Target, a methyltransferase from Gammaproteobacteria: MADTAAQSTEFQQLAESAQRSAEHIQRNEYRHPAQTLQFFGIKPDMSVLEIWPGHGWYTEILAPFLKEQGKLTLAQFRHNDGSLKDDRSIFWARVSERLAQRIADNAEYFGTPDMIELDPPLFYPQQNEQYDMVLTFRNAHIWNEDGNLFATLQSIFAALKPGGILGMVEHRAARLSDISSSAVEGYLDESYVIEAAELAGFTLMESSELNANPADTKNYPKGVYALPPTLAMGNYNKAEYLKIGESDRMTLKFIKPEQ

Starting binder, a nanobody (VHH): QVQLVESGGGSVQAGGSLRLSCAASGNTDSLKLMGWFRQGPGKEREGVASIYKEDGFTYYTDSVKGRFTISQDNAKNTIYLQMNSLKPEDTAMYFCAGNENEYYFFGDPNAYYYWGRGTQVTVSS

Predicted structure:
């Protein structure tokens, strides 16, 4: 039997690593990274794909955990070759380049993760049955907004080995009965996500309320982006948004069936 | 907290140049994005140019591309706006702004936490 207490302690130590900024560590109380990774069942000898790592918030924990016995691969945002026109794509391409450079400059800590790209709905290069686990944190709402949720889930399914795990954390919309009156930017309905993943071939293994936040009222002018860490409303209502912390989130563990 | 103080405004003939400065003081380590906004007569405040402190990446609104240059001197906690080929349409109160977060709301004044008091730029025809 694996010692889950020892592994939980390791994740808690990695979550407090000196390589992490105070800003990133402050989010631990809202994101529960040790418990979240424990819930997904990650092992140190796994081949793991992290999708759209952003500023590397989870990468800072995953990379040192996997570097000795396993393998981390990062699916970055599409790089900016001069063809990107929208602010969101340009911004995330910049963030991806900065993370890649930081990882290269700190290889003692991060090891040497492989880098690929996800330009929804496809990976570049194509990924087929290479991973024990795929992890995605707060990305699926973007795929859905762009009309790519189902097709991206199909690409993830293909990338996983039979018996592989998809771990997902995502901003959770209000109940479906309210969705037509309160469709708010950045939130995604939990039942809808589960149905899309099941249609793509996954089976829901377990869900958790670990990242739930009942204080999130989901009714802000800029949707989820009003909340920390983004605070897209600037000084408007900032104290209230800081009290809320981070959004209410679904935490879903899916399995690709053995065949 | 952070205080932002602009300087370098003034009057200039069309075709001329001005250089604005914005000095940041206080807890400047918290700043990640700085930029320039302007508000012309009867107009809403609009983004002009922004710069990310850590890597120097810049963003410009279309109407100033090729004419204005934003730059920084991190040792002095100062950003600059070099304005060349000025037009009467550039007449505005220019504001320095700062943000503690990195996100792609470059031109949305509501997303910025810190503001200077502004410096007037007047371009005569």
């Amino acid at each position: 039997m694996a010692d889950t207490a020892a592994q939980s302690t390791e994740f808690q130590q990695l979550a407090e690593s000196a390589q992490r900024s105070a800003e990133h560590i402050q989010r631990n109380e809202y994101r529960h990274p040790a418990q979240t990774l424990q819930f997904f069942g990650i092992k140190p000898d796994m081949s793991v794909l992290e999708i759209w790592p952003g500023h590397g918030w989870y990468t800072e924990i995953l990379a040192p955990f996997l570097k000795e016995q396993g393998k981390l691969t990062l699916a970055q945002f599409r790089h900016n070759d001069g063809s990107l026109k929208d602010d969101r794509s340009i911004f995330w391409a910049r963030v991806s380049e900065r993370l890649a450079q930081r990882i290269a400059d700190n290889a003692e800590y991060f090891g040497t993760p492989d880098m690929i790209e996800l330009d929804p709905p496809l990976f570049y290069p194509q990924q087929n049955e290479q991973y024990d686990m795929v992890l995605t944190f707060r990305n699926a709402h973007i795929w859905n907004e762009d009309g790519n949720l189902f097709a991206t889930l199909q690409s993830i399914f293909a990338a996983l080995k039979p018996g592989g795990i998809l771990g997902m954390v995502e901003h959770r919309a209000a109940r479906l009965s309210d969705i037509s009156s309160s469709a708010v930017e950045g939130y995604l309905d939990e039942s809808y996500v589960i149905e899309a993943a099941e249609l793509a071939g996954f089976t829901l293994m377990e869900s958790s309320e670990l990242n739930a936040n009942p204080a999130d009222t989901k009714n802000y002018p800029k949707g989820v982006y009003a909340l920390p860490p983004t605070l897209a409303m600037g000084n408007y209502n900032k104290a209230e948004y800081l009290k809320i912390g981070e959004s209410d989130r679904m935490t879903l563990k899916f399995i690709k069936p053995e065949q | 907290q952070v205080q932002l103080v602009e300087s370098g405004g003034g009057s200039v003939q069309a075709g001329g140049s001005l250089r604005l400065s914005c000095a940041a003081s206080g807890n400047t380590d918290s700043l990640k994005l700085m930029g320039w906004f302007r508000q012309g007569p009867g107009k809403e405040r609009e983004g002009v140019a922004s710069i990310y402190k850590e890597d120097g990446f810049t963003y410009y609104t279309d109407s100033v591309k090729g004419r204005f240059t934003i730059s920084q001197d991190n040792a002095k906690n100062t950003i600059y706006l070099q304005m060349n080929s000025l037009k009467p349409e550039d007449t505005a109160m220019y504001f320095c702004a700062g943000n503690e977060n990195e996100y792609y709301f470059f031109g949305d004044p509501n997303a910025y936490y810190y503001w200077g008091r502004g410096t007037q730029v007047t371009v005569s025809s």

The site centres on a helical stretch of the target, where I90 and F91 offer a hydrophobic surface between D87 and R88 on one side and the basic R94 and R98 on the other. The nanobody meets this stretch with CDR2 and CDR3. CDR3 also reaches the target's K222–K238 region, much of it loop, while CDR1 touches the target's E23.

Residues are numbered sequentially along each chain, not by an antibody scheme. Every structure here, and every call on whether an edit helps or hurts binding, is computed rather than measured.

## Round 1: Y104K + Y112H

Carrying Y104K + Y112H, both in CDR3, the binder is predicted to attach to the target less firmly. Its Y104 lies against target D87, R88 and F91, whereas the lysine touches T230 instead. At binder position 112, a faint contact with target N235 gives way to packing along A232–G234.

The pose shifts, and the binder's E102 loses its salt bridge to target R94 and ends up near the like-charged E23. Removing the ring at 104 may unseat the loop, though the two edits cannot be separated. Both are dropped.

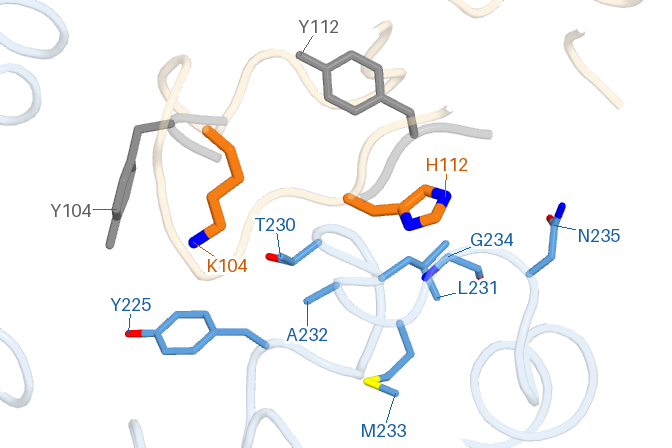
Y104K + Y112H near target T230 and A232–N235, with old side chains in gray, new ones in orange and target residues in blue. In every panel, a dashed line is a polar contact in that particular model; only those that persist from model to model count as bonds in the text.

## Round 2: K32L + Y104F

Once K32L + Y104F is introduced, the nanobody becomes a weaker binder in the prediction. K32 in CDR1 forms a salt bridge with target E23, which uncharged leucine cannot replace. Binder F104 keeps target R88 and F91 but trades D87 for W92, and the binder's Y52 and E102 both lose hold of target R94. The missing charge or the missing hydroxyl could be responsible, and neither edit stays.

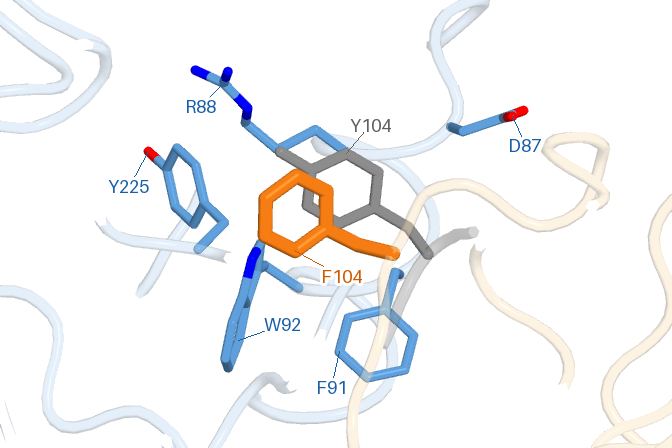
Y104F beside target D87, R88, F91 and W92.

## Round 3: K32R + N101D

Under K32R + N101D, the predicted affinity moves sharply downward. The variant cannot be placed reliably, so there are no new contacts to read. Arginine preserves the charge facing target E23. Binder N101, in CDR3, only grazes target E23 and P229–L231, and an aspartate there might be repelled by E23, but that is a guess. The starting design remains the best so far.

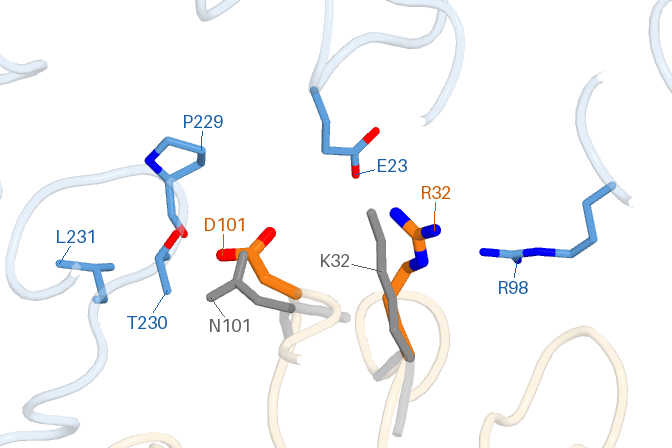
K32R + N101D with target E23, R98 and P229–L231.

## Round 4: Y104S + Y112F

The Y104S + Y112F variant is predicted to be less able to bind the target, and its position on the surface is uncertain. Serine is too small to cover target D87, R88 and F91 as tyrosine does. That seems a likelier cost than removing the hydroxyl from binder Y112, which hardly reaches target N235. The pair is discarded.

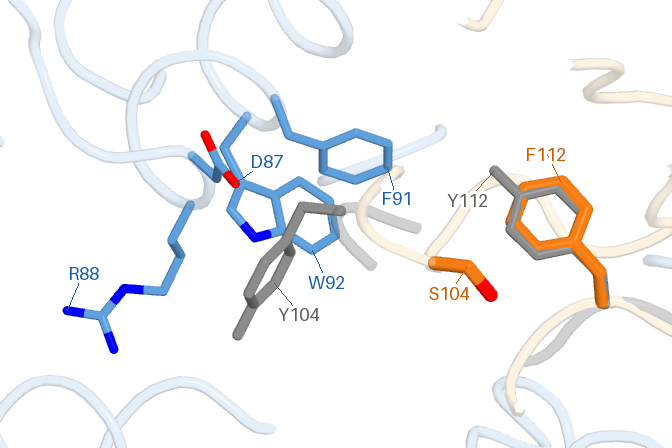
Y104S + Y112F laid onto the earlier design's pose, with target D87, R88, F91 and W92.

## Round 5: Y52F + E54D

With Y52F + E54D in CDR2, the binder is expected to attach more firmly. F52 rests on target F91 and R94 just as the tyrosine does, so the hydroxyl looks dispensable. The shorter D54 gives up packing against target R98 but keeps the salt bridge, and binder Y59 gains a hydrogen bond to target D87.

Both edits preserve the local chemistry, and perhaps refine the fit, though neither can be credited alone. This becomes the best design so far.

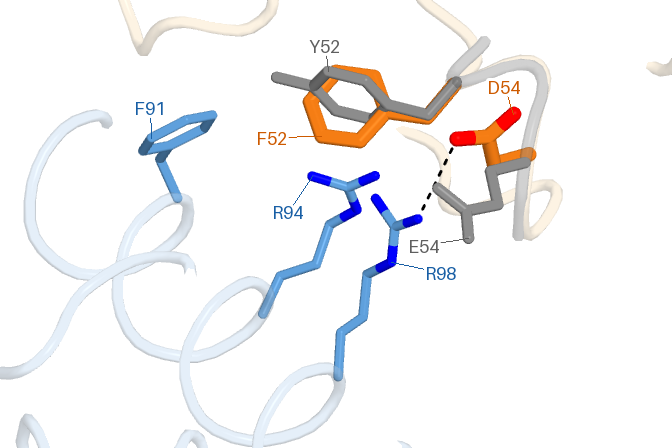
Y52F + E54D facing target F91, R94 and R98.

## Round 6: K32Y + F57D

Once K32Y + F57D goes in, the prediction is a much weaker binder with no dependable pose. Tyrosine removes the charge that pairs with target E23. In CDR2, F57 covers target I90 and R94, and although aspartate might suit an arginine, it is a poor partner for isoleucine. Either loss could matter, and both edits are dropped.

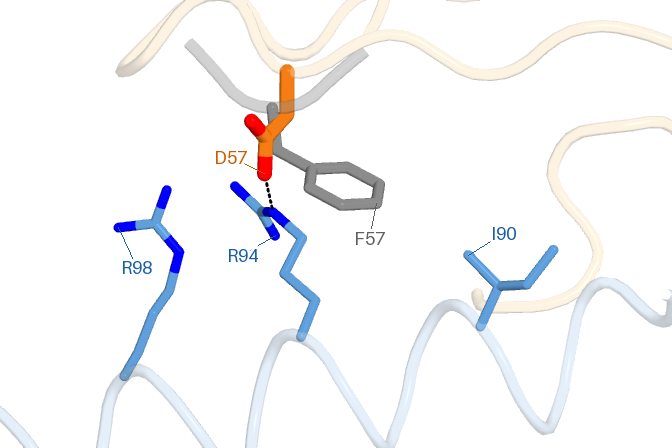
F57D next to target I90, R94 and R98.

## Round 7: F57Y + A111G

Under F57Y + A111G, the computed affinity falls steeply. Binder Y57 retains the contacts with target I90 and R94, and position 111 in CDR3 skims the target loop around A232 and G234 both before and after. Elsewhere, binder Y104 loses target D87 and F105 loses target A232.

Glycine may loosen CDR3, but these modest changes do not explain so large a drop. Neither edit is kept.

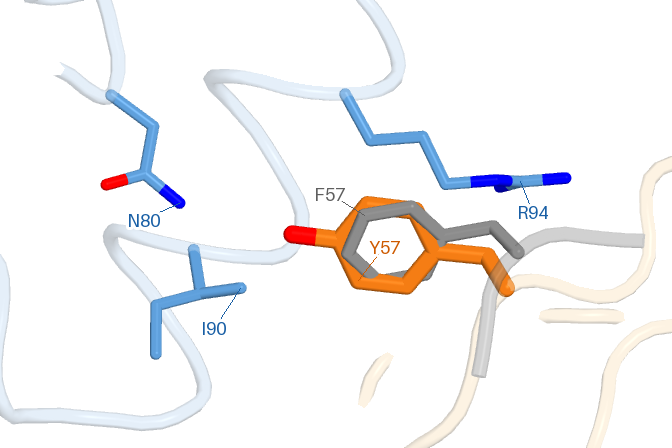
F57Y with target N80, I90 and R94.

## Round 8: D55W + D108I

D55W + D108I is predicted to leave the binder far less able to bind, and no trustworthy pose emerges. Binder D55 in CDR2 forms salt bridges with target R94 and R98, while D108 in CDR3 pairs with target K222. Putting hydrophobic side chains in place of both acids probably leaves these basic residues short of partners. The round 5 design stands.

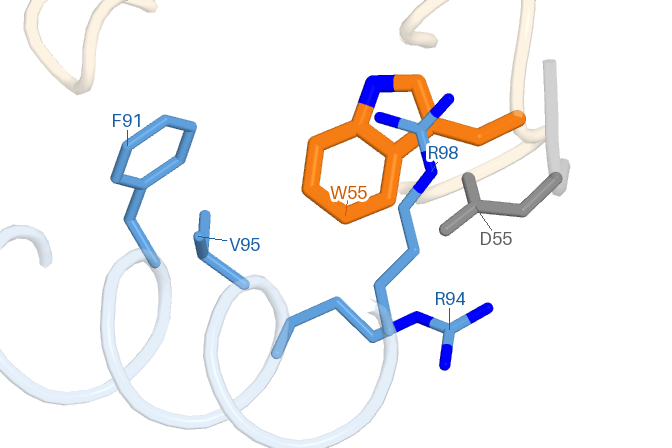
D55W among target F91, R94, V95 and R98.

## Round 9: F105K

Carrying F105K in CDR3, the binder should attach more firmly, according to the prediction. The phenylalanine sits against target Y225, T230 and A232, whereas the lysine forms a salt bridge with target E185. Binder N101 and Y103 pick up contacts with target T230 and A232 respectively, although Y103 leaves F91. Binder Y59 moves from target D87 to I90.

The likely gain is a new charge pair, with neighbours taking over some of the ring's packing. F105K joins the best design so far.

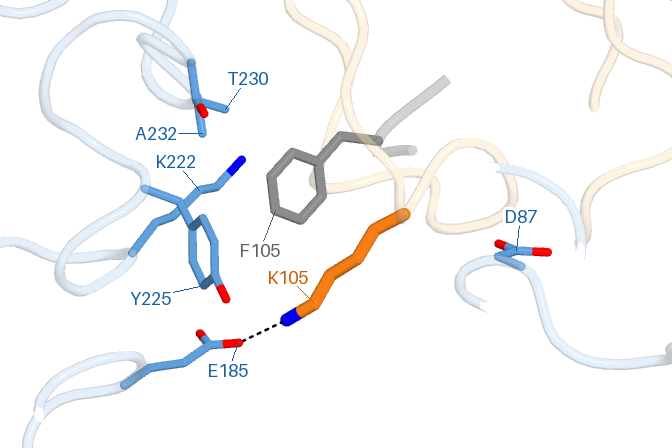
F105K with target E185, Y225, T230 and A232.

## Round 10: F52L + N101F

Once F52L + N101F is introduced, the nanobody is predicted to become a far weaker binder, without a reliable placement. Leucine removes the ring lying on target F91 and R94, while phenylalanine adds bulk where binder N101 meets target T230. Lost packing and crowding are both plausible, and the pair is dropped.

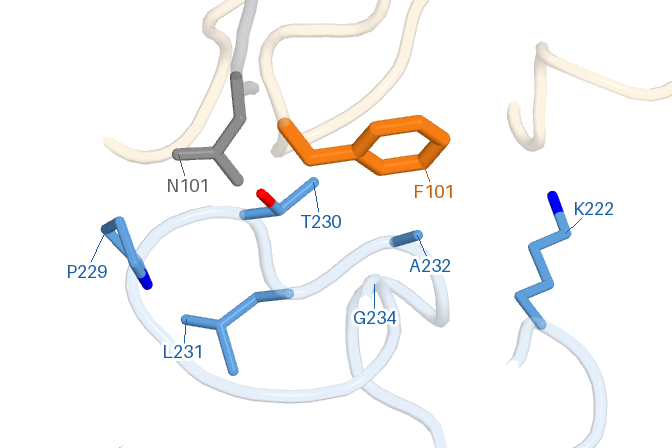
N101F beside target K222, P229–A232 and G234.

## Round 11: D55Q

Under D55Q, the modelled affinity moves downward. Glutamine still lies against target R98 and hydrogen bonds to R94, but the aspartate's salt bridges to both are gone. Binder D54 also loses its bridge to R94. This single edit suggests that the arginines want a negative charge here, with polarity alone falling short. D55 stays.

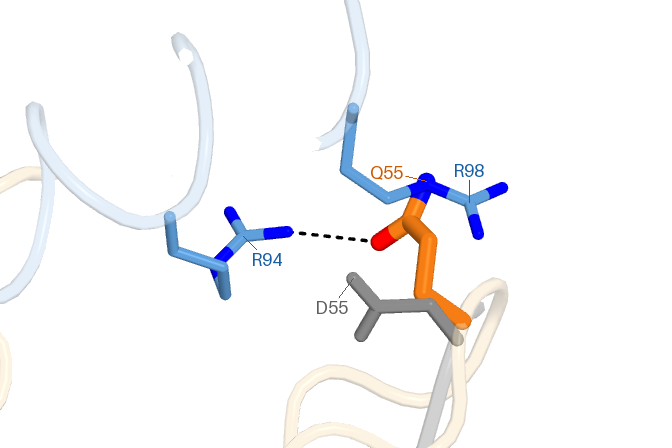
D55Q facing target R94 and R98.

## Round 12: Y59W

The Y59W variant, in CDR2, is expected to be less able to bind the target. Tyrosine touches target I90, whereas tryptophan packs against D87 and hydrogen bonds to it. Several polar contacts appear elsewhere, but binder F106 also leaves I90, and binder N101 and Y104 lose target T230 and Y225. The new polar contacts apparently do not repay the lost packing, so Y59 is retained.

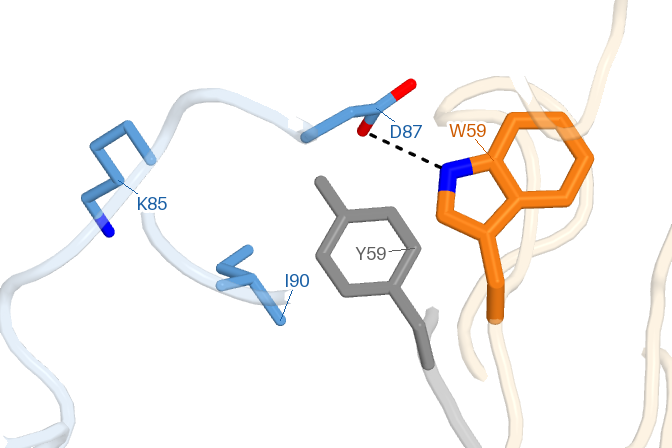
Y59W near target K85, D87 and I90.

## Round 13: F52L

With F52L alone, the binder is predicted to attach much less firmly. Leucine still reaches target F91 but no longer R94, and binder D54 and E102 both lose their salt bridges to that arginine. A flat ring, whether tyrosine or phenylalanine, may hold R94 where the acids can meet it. This edit could by itself account for round 10, and it is not kept.

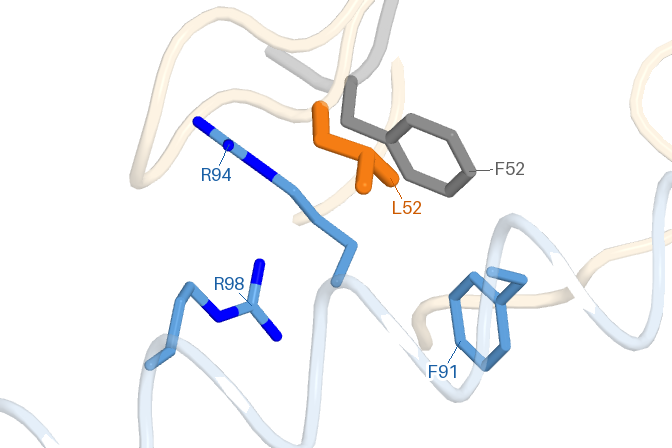
F52L with target F91, R94 and R98.

## Round 14: Y104W + Y114R

Once Y104W + Y114R is introduced in CDR3, the prediction is a tighter binder. In the best design so far, Y104 touches target R88, F91 and Y225, and tryptophan exchanges Y225 for D87. Binder Y114 hydrogen bonds to target N235, which the arginine only brushes. Binder E102 gains a hydrogen bond to target H55, while binder E100 loses its salt bridge to target K238.

A broader ring with a polar NH plausibly suits this partly charged patch, though Y114R may contribute too. Both edits are carried forward.

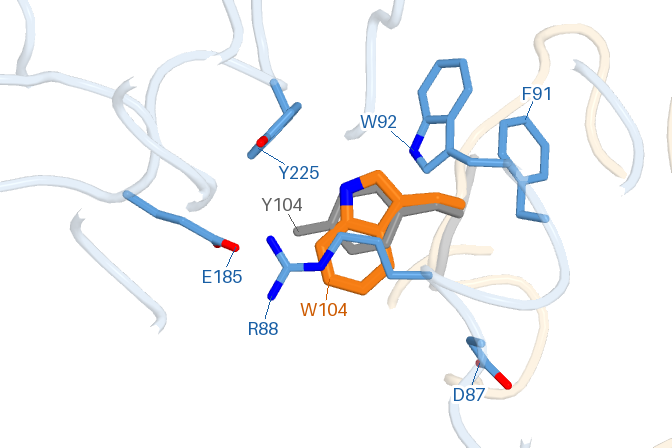
Y104W against target D87, R88, F91 and W92.

## Round 15: F106M + Y113D

Under F106M + Y113D, both in CDR3, the predicted affinity declines. Binder F106 spans target D87, I90 and F91, but methionine reaches only F91. D113 keeps the tyrosine's contact with target G234 and adds a salt bridge to K238 and a backbone hydrogen bond to N235.

Meanwhile, binder G107 and N110 lose backbone hydrogen bonds to target D87 and K222. Reduced packing on the helix may outweigh the new charge pair, and both edits are dropped.

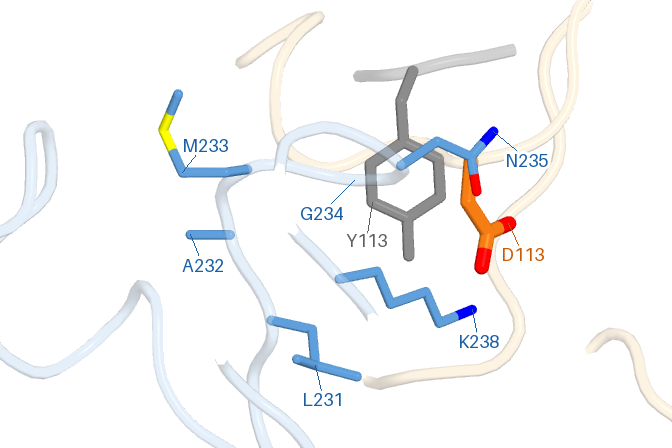
Y113D beside target L231–N235 and K238.

## The resulting design

The best design overall comes from round 14 and carries Y52F + E54D + Y104W + F105K + Y114R. It is predicted to bind far better than the start, with moderate confidence in the modelled interface.

Final sequence: QVQLVESGGGSVQAGGSLRLSCAASGNTDSLKLMGWFRQGPGKEREGVASIFKDDGFTYYTDSVKGRFTISQDNAKNTIYLQMNSLKPEDTAMYFCAGNENEYWKFGDPNAYYRWGRGTQVTVSS

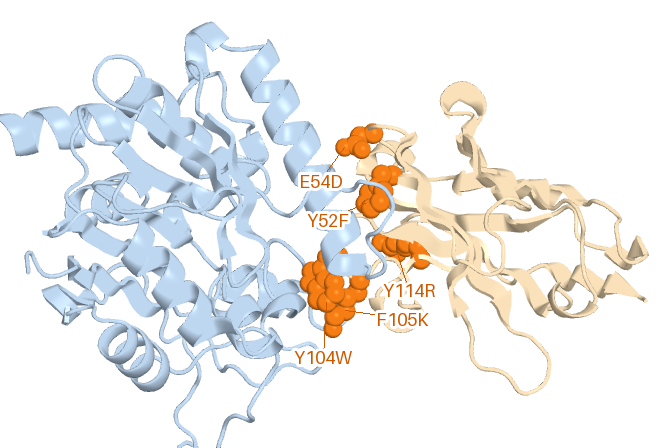
The whole final complex, with the target in pale blue, the binder in pale orange and side chains that differ from the start as orange spheres.

## What this target wants

The predictions favor aromatic cover over the target's D87–R94 stretch, supplied by binder F52, F57, Y59, W104 and F106. They also favor acids at binder 54, 55 and 102 facing target R94 and R98, and lysine at 105 to reach target E185. Binder K32 pairs with target E23, and Y103 and Y113 rest on the Y225–G234 region. Single edits support the choices at 52, 55, 59 and 105, while the rest depend on paired edits or modelled contacts.

On this evidence, avoid replacing the rings on the helix with non-aromatic side chains, neutralizing binder D55, or trading packing on target I90 for extra polar contacts. A larger ring is not automatically favored either: tryptophan belongs to a predicted gain at binder position 104 but brings a predicted loss at 59.